The surface this binder covers has two parts: a helical stretch where acidic side chains surround nonpolar ones, and a neighboring patch of strands. It belongs to a beta-lactamase-inhibitor-like PepSY-like domain-containing protein from Sphingobacteriaceae. The 71-residue minibinder lays two helices against the first part and its connecting loop against the second.

Target sequence: MRYPLPLFILFLAVACTGPTKQLNKTAQHNAQKYLQNYLTDFSSYKPVSFSKLDSIMESHLNNEEYIRLDDSVMEMEAIRFRDMGEDFKLYKQRETTGWYTKKQNNFKHLQDSIARKVKPRFSGYKLEHEFMAADTTGKSTLNNYIFCFDEEGRLLKVIK

Starting binder: MREEERKLRQRREMLEAFERRLERLFQNRASEDDDDYYNPRYPSRNERFEDYLKRFQKLFRKAFERKYRRR

This is the structural model for those sequences.
Amino acid sequence: MRYPLPLFILFLAVACTGPTKQLNKTAQHNAQKYLQNYLTDFSSYKPVSFSKLDSIMESHLNNEEYIRLDDSVMEMEAIRFRDMGEDFKLYKQRETTGWYTKKQNNFKHLQDSIARKVKPRFSGYKLEHEFMAADTTGKSTLNNYIFCFDEEGRLLKVIK
Amino acid sequence: MREEERKLRQRREMLEAFERRLERLFQNRASEDDDDYYNPRYPSRNERFEDYLKRFQKLFRKAFERKYRRR
């Protein structure tokens, strides 16, 4: 019989460690390296603040099948619209019987099943950075970017 | 009352009801997001639904205005 305790301790140790001071330095460095290449005039760059490196969780909302079911719900509205314009008799029949809503509710029920099955998991870090830099007109402006990293501190996305 | 005018009024009323339904559907589904699970690496549910709303409103206005426009 396999006891889960060794696996439980290992997972807790990984989950509880969080970002190291070295990882924070690497993330800040990678954020500034991005800005060195991105900004029109990096010589104007003045850092104001960095947030703490914060964990990002991946959840059912990022699950491919869950997202496809969102699309299916929205496509049912497109089908309702098409029926209304192209086959009004069919539209009335389907609206009266609740055909569109029943289909959408079935997709939502499938999404609820995924939400119960897919557990949140760690997927990387984010870092908020406030800085001054000249814009394209030469005017110094305050900026606040969010930098998103993988589990190893590699930059994946910048939200401006 | 002319039959043509009655049909146009009925269709305009349906168009307006449908637009309100779309807005309510997208707002309701967008508000179902849980901030505890926000992941900025992916387009948010709000962003995806805003894209849907924009596309549907454009197609909807174009198609219905063309089809139901008075002569």

All structures here are predicted, and every change in binding is a computational model's assessment of them, with nothing measured. Each variant adds substitutions to the reference, the best binder so far, and is compared with it. Residues belong to the binder unless marked as the target's.

L22→M/Y37→G/F64→V is computed to be highly unfavorable. In the starting reference, L22 rests against target E77 and the loop's Y37 against target S59 and P120, while F64 has no stable partner. The variant cannot be placed reliably. Glycine removes a ring and may loosen the loop, though its effect is not isolated.

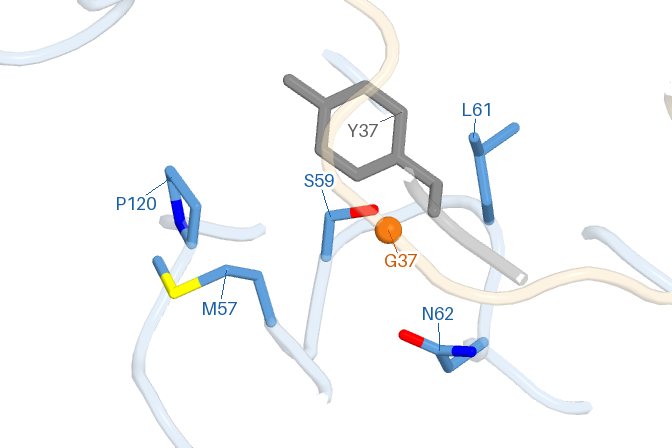
Y37→G near target S59 and P120, with the old side chain gray, the new residue orange and target residues blue. Each close-up shows one of several predicted models, with close polar atoms joined by dashes; the discussion ignores those that don't recur across predictions.

With R45→H/F60→M, predicted binding is sharply reduced. Both sit on the second helix, where R45 hydrogen-bonds to target Y66 and pairs with target D70, and F60 meets target F81. No dependable complex emerges; the shorter, mostly neutral histidine would probably not sustain the salt bridge.

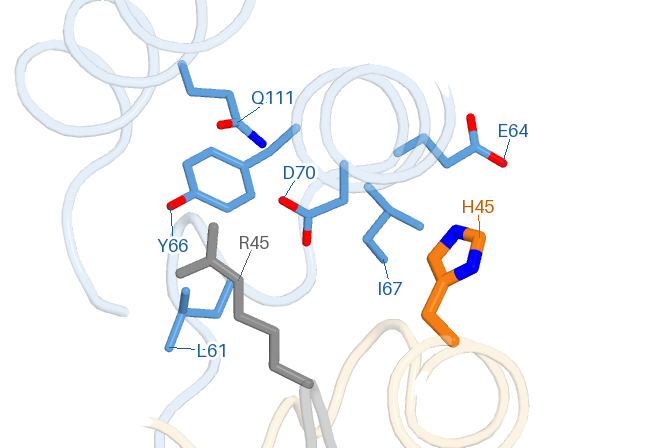
R45→H overlaid on the reference pose, near target Y66 and D70.

R41→S/R45→F is predicted to be damaging. The loop's R41 lies against target I56, C148 and L156 and hydrogen-bonds to target S123. The new arrangement is uncertain, but serine lacks that reach, and phenylalanine cannot supply the polar bonds of R45.

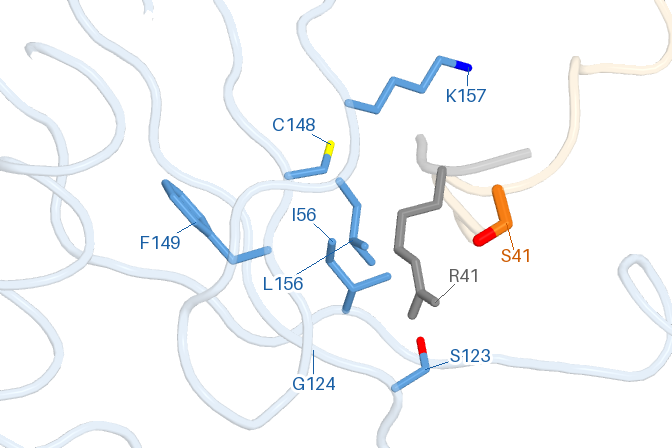
R41→S overlaid on the reference pose, near target I56, S123 and C148.

A17→E/Y52→Q is predicted to be advantageous and becomes the reference. On the first helix, A17 has no lasting contact, whereas E17 reaches target F88 and Y91, hydrogen-bonding to the latter. Q52 touches target M74 as the tyrosine does. The binder also shifts, gaining a salt bridge from R55 to target E75 and losing one from R29 to target D70, so the benefit may reflect the new seating as a whole.

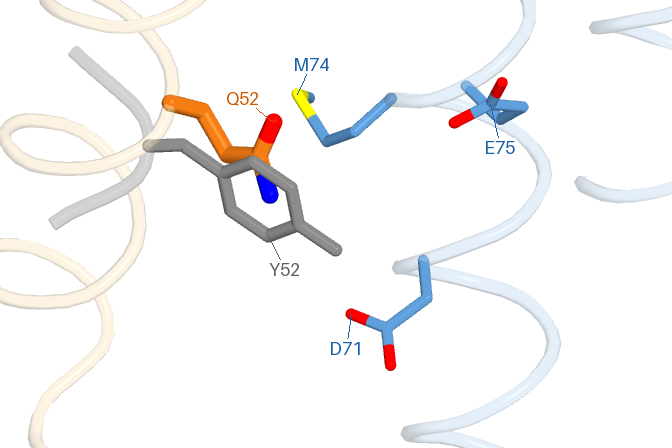
Y52→Q beside target D71, M74 and E75.

L22→M/Y42→H leaves predicted binding essentially unchanged and is not kept. Methionine takes over leucine's contact with target F81. H42 only grazes the target and loses tyrosine's hydrogen bond to target E58, apparently at little net cost.

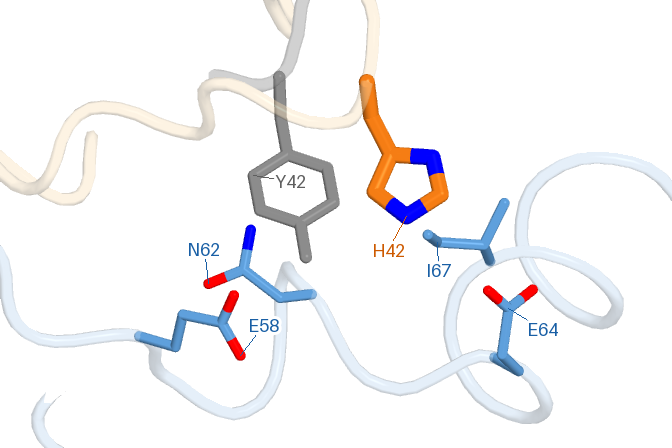
Y42→H near target E58 and N62.

F60→I/A63→H is computed to be very unfavorable. In the reference, F60 covers target M84 and G85, and A63 sits against target G85 and E86. The variant has no trustworthy placement. Losing the ring, or crowding the space that alanine occupies, could be responsible.

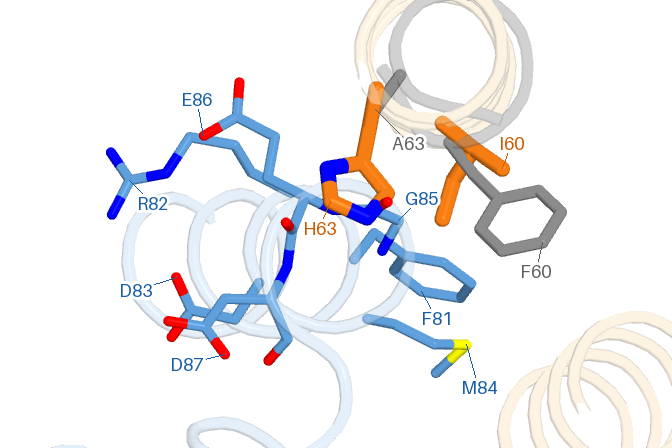
F60→I/A63→H overlaid on the reference pose, near target M84, G85 and E86.

For M14→Y/K67→I, predicted binding is reduced. Position 14 keeps target F88 but trades target G85 for Y91, while position 67 remains peripheral. E13 and E17 lose their hold on target F88, and E17 its hydrogen bond, suggesting that tyrosine displaces its neighbors.

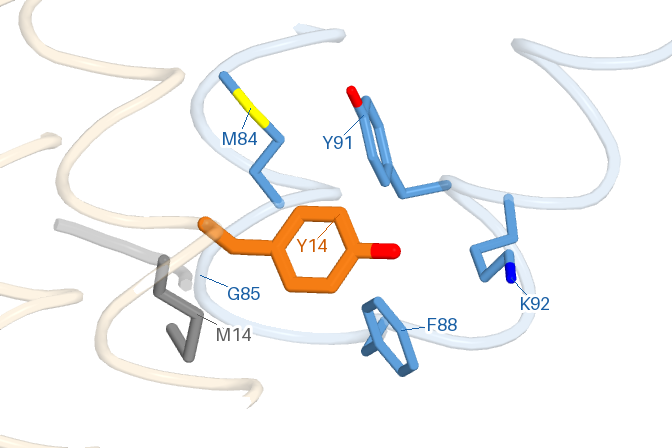
M14→Y beside target G85, F88 and Y91.

R55→Y/A63→H is predicted to be severely damaging. Tyrosine removes the charge that pairs with target E75, and histidine again adds bulk beside target G85 and E86. Neither H63 variant settles convincingly on the target, which casts suspicion on histidine without isolating it.

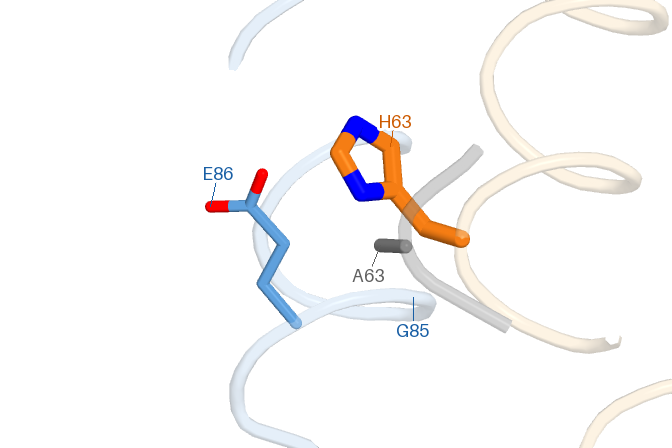
A63→H next to target G85 and E86.

With R21→H/P43→Q, predicted binding is greatly improved, and both substitutions carry forward. R21 pairs with target E77 but also lies close to the positive target R80. Histidine keeps the packing against target R80, F81 and M84 and adds a hydrogen bond to target Y91, plausibly with less repulsion. Nearby, R20 gains a salt bridge to target E95, and R24 to target E77, although R24 now approaches target R80 itself. Position 43 stays off the interface, but replacing proline could matter through loop shape.

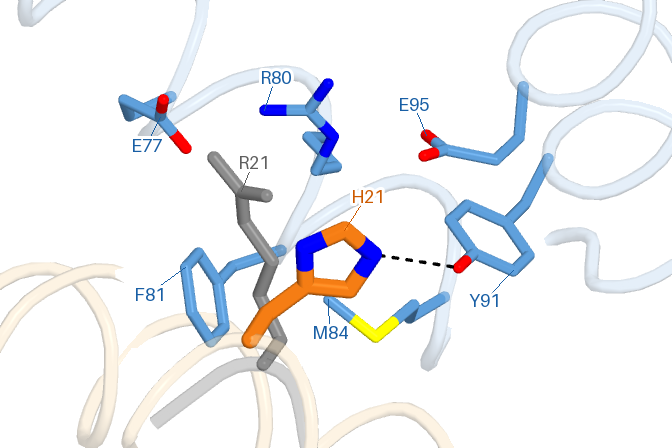
R21→H among target E77, R80, F81 and Y91.

E13→H/K67→L is computed to be unfavorable. H13 still meets target F88, while leucine gives up lysine's faint contact with target G85 and E86. These small local changes explain little, though elsewhere R48 loses its salt bridge to target D71.

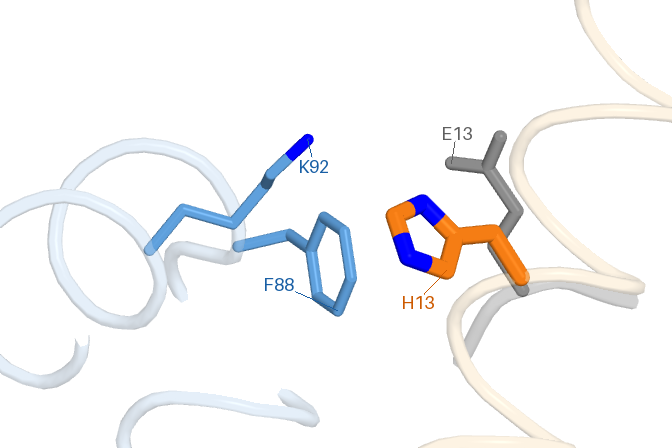
E13→H beside target F88 and K92.

R24→E/R45→K reduces predicted binding. Reversing the charge at 24 removes the salt bridge to target E77, and K45 only brushes target Y66 and D70, whereas R45 leans on target L61. The links from H21 to target Y91 and from R20 to target E95 also disappear, and new bonds elsewhere apparently do not compensate.

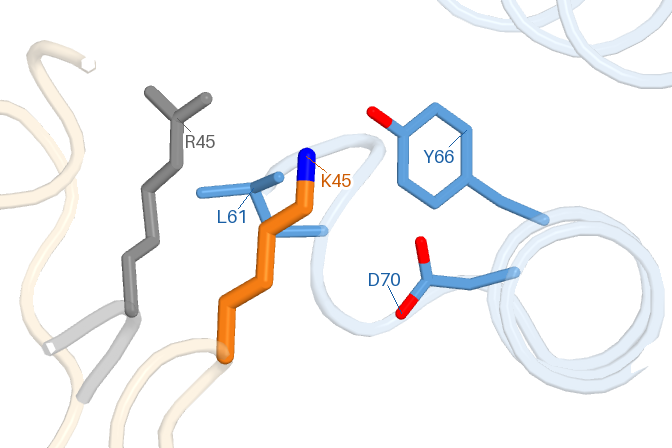
R45→K near target L61, Y66 and D70.

R24→F/R41→K/F60→V is predicted to be strongly damaging. It alters three anchors together: the salt bridge to target E77, the loop's bonds to target E58 and S123, and the cover over target M84 and G85. No reliable geometry results. Lysine preserves charge but may not reproduce arginine's branched hydrogen bonding.

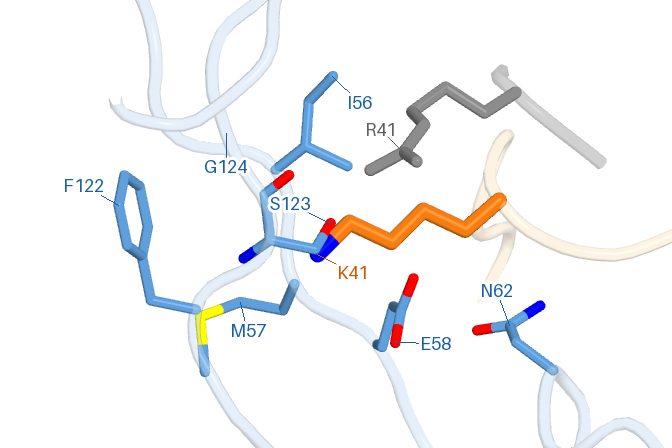
R41→K overlaid on the reference pose, near target E58 and S123.

L59→F/F60→W is computed to be unfavorable. Position 59 moves from target A78 to R82, and W60 adds packing and a hydrogen bond to the backbone at target F81. However, R20 and R41 lose their salt bridges, so the larger rings may gain locally while disturbing the wider fit.

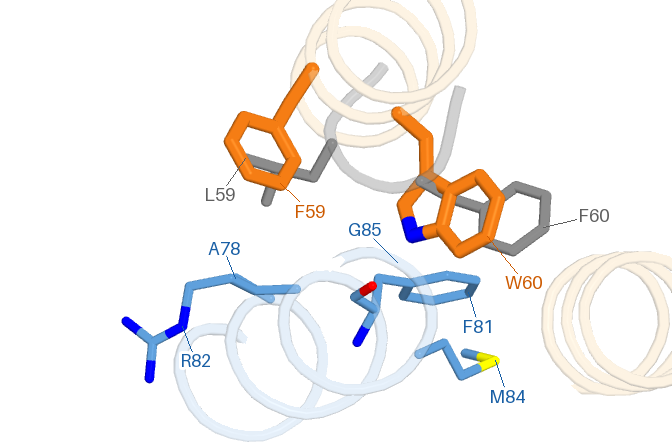
L59→F/F60→W against target A78, F81, R82 and M84.

With L25→T/R45→D/R48→K, predicted binding is greatly reduced. In the reference, L25 contacts target E77 and F81, R45 touches target L61, and R48 bridges target D70 and D71. The variant's contacts cannot be assigned, but an aspartate near this acidic patch is likely to be repelled.

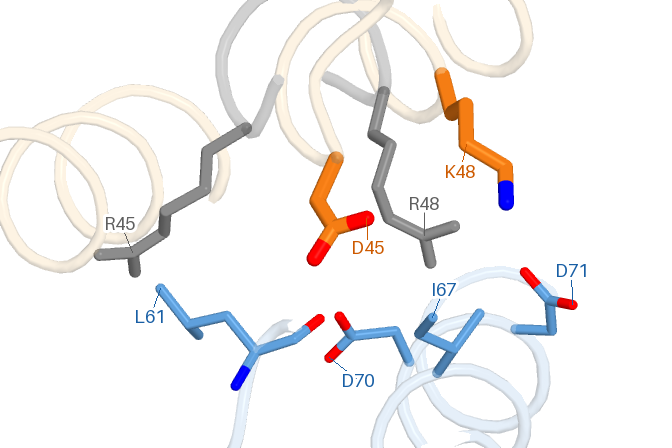
R45→D/R48→K near target L61, D70 and D71.

R12→K/Y38→P/A63→G is computed to be favorable and gives the new reference. Neither K12 nor P38 holds the target, and G63 touches target G85 and E86 more lightly than alanine. The gains are indirect: L59 reaches target R82, and R66 pairs with target E86. Glycine may allow a closer approach and proline may stiffen the loop, but the contributions cannot be separated.

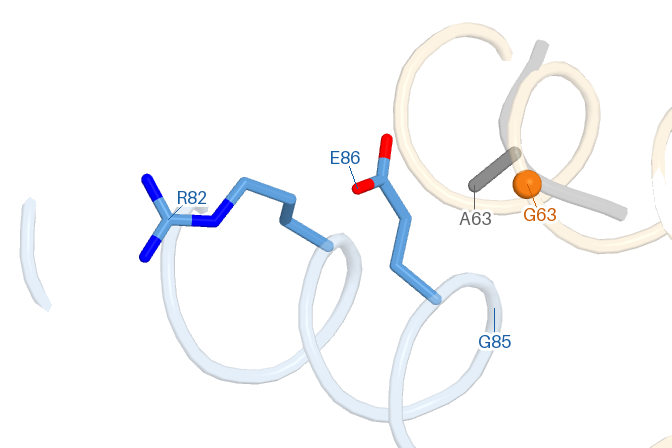
A63→G near target R82, G85 and E86.

M14→F/N39→V is predicted to be highly damaging. F14 retains target F88 but loses target G85. N39 lies on target I56 and hydrogen-bonds to the backbone of target M57; valine's side chain cannot make that bond and meets target N62 instead. D35, Y37 and P40 also lose contacts, suggesting that the loop comes unseated.

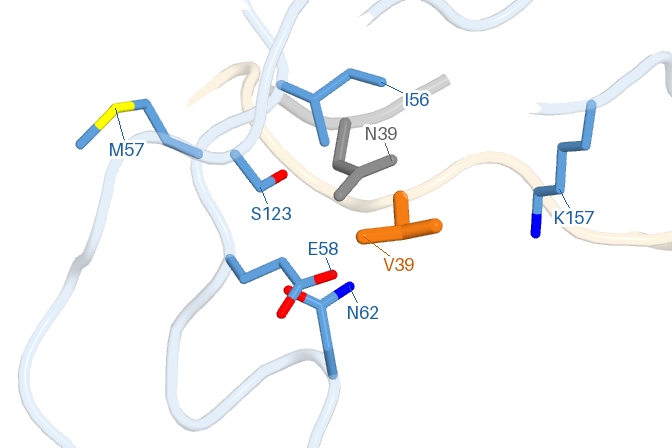
N39→V beside target I56, M57 and N62.

E13→M/M14→Y is predicted to be tolerated, and the reference stands. Both new side chains contact target F88, although the E13 salt bridge to target K92 and the M14 contact with target G85 are gone. The earlier setback with Y14 may therefore depend on its partner substitution or its background.

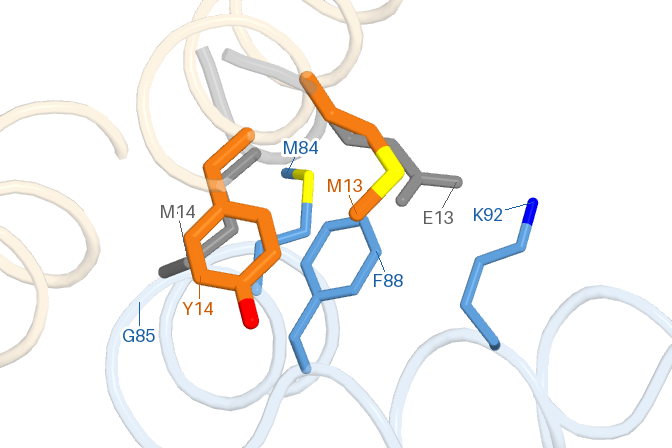
E13→M/M14→Y near target G85, F88 and K92.

For E17→A/Y42→F/Q52→F, predicted binding is steeply reduced. All three positions keep some packing, with F52 still on target M74, but the hydrogen bonds from E17 to target Y91 and from Y42 to target E58 vanish. H21 also lets go of target Y91. Since the H42 variant tolerates losing the bond to target E58, the losses around target Y91 are the likelier cause.

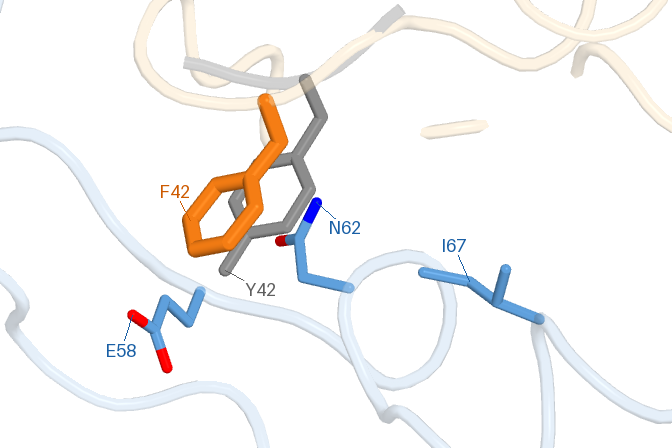
Y42→F beside target E58, N62 and I67.

R48→H/F60→W is computed to be unfavorable. Histidine replaces arginine's salt bridges to target D70 and D71 with a hydrogen bond to the latter. W60 adds contact with target F81, but R66 parts from target E86. As in the other W60 variant, extra packing seems not to repay lost charge pairing.

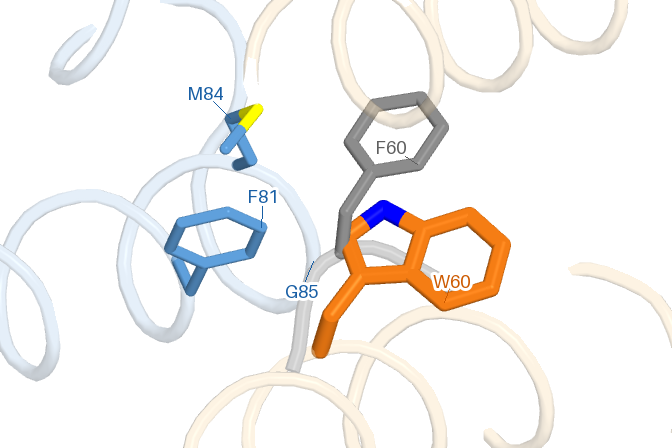
F60→W against target F81, M84 and G85.

The best design overall carries R12→K/A17→E/R21→H/Y38→P/P43→Q/Y52→Q/A63→G. Its interface is modelled with confidence, and its predicted binding is greatly improved over the start.

Final binder: MREEERKLRQRKEMLEEFERHLERLFQNRASEDDDDYPNPRYQSRNERFEDQLKRFQKLFRKGFERKYRRR

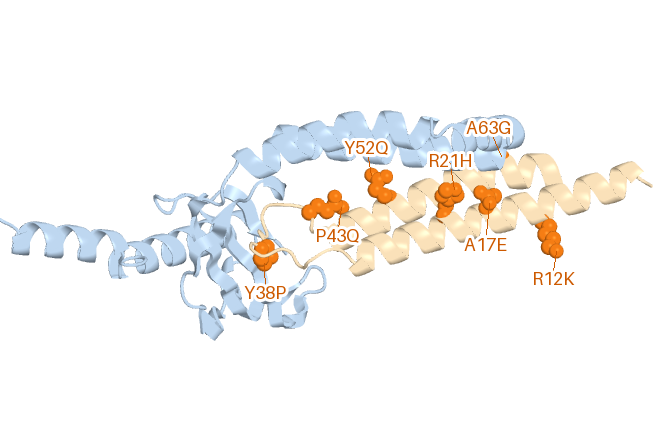
The final complex, with the target pale blue, the binder pale orange and side chains that differ from the start as orange spheres.

Against this target, the predictions favor a nonpolar center bordered by matched polar groups. F18, L22, L25 and F56 gather around target F81, while F60 covers target M84 and G85. Beside them, target Y91 suits side chains that both pack and hydrogen-bond, as E17 and H21 do. Arginines at 20, 24, 48, 55 and 66 answer the target's acidic residues. In the loop, the favored arrangement has Y37 and P40 for packing, with N39 and R41 bonding to the backbone of the target's strands.

The predictions argue against bulk at 63, replacing the phenylalanine at 60, placing acids opposite the target's acids, and stripping the polar groups that hold target Y91 or the strands. Because every variant combines substitutions, these preferences are inferences from recurring contacts and outcomes.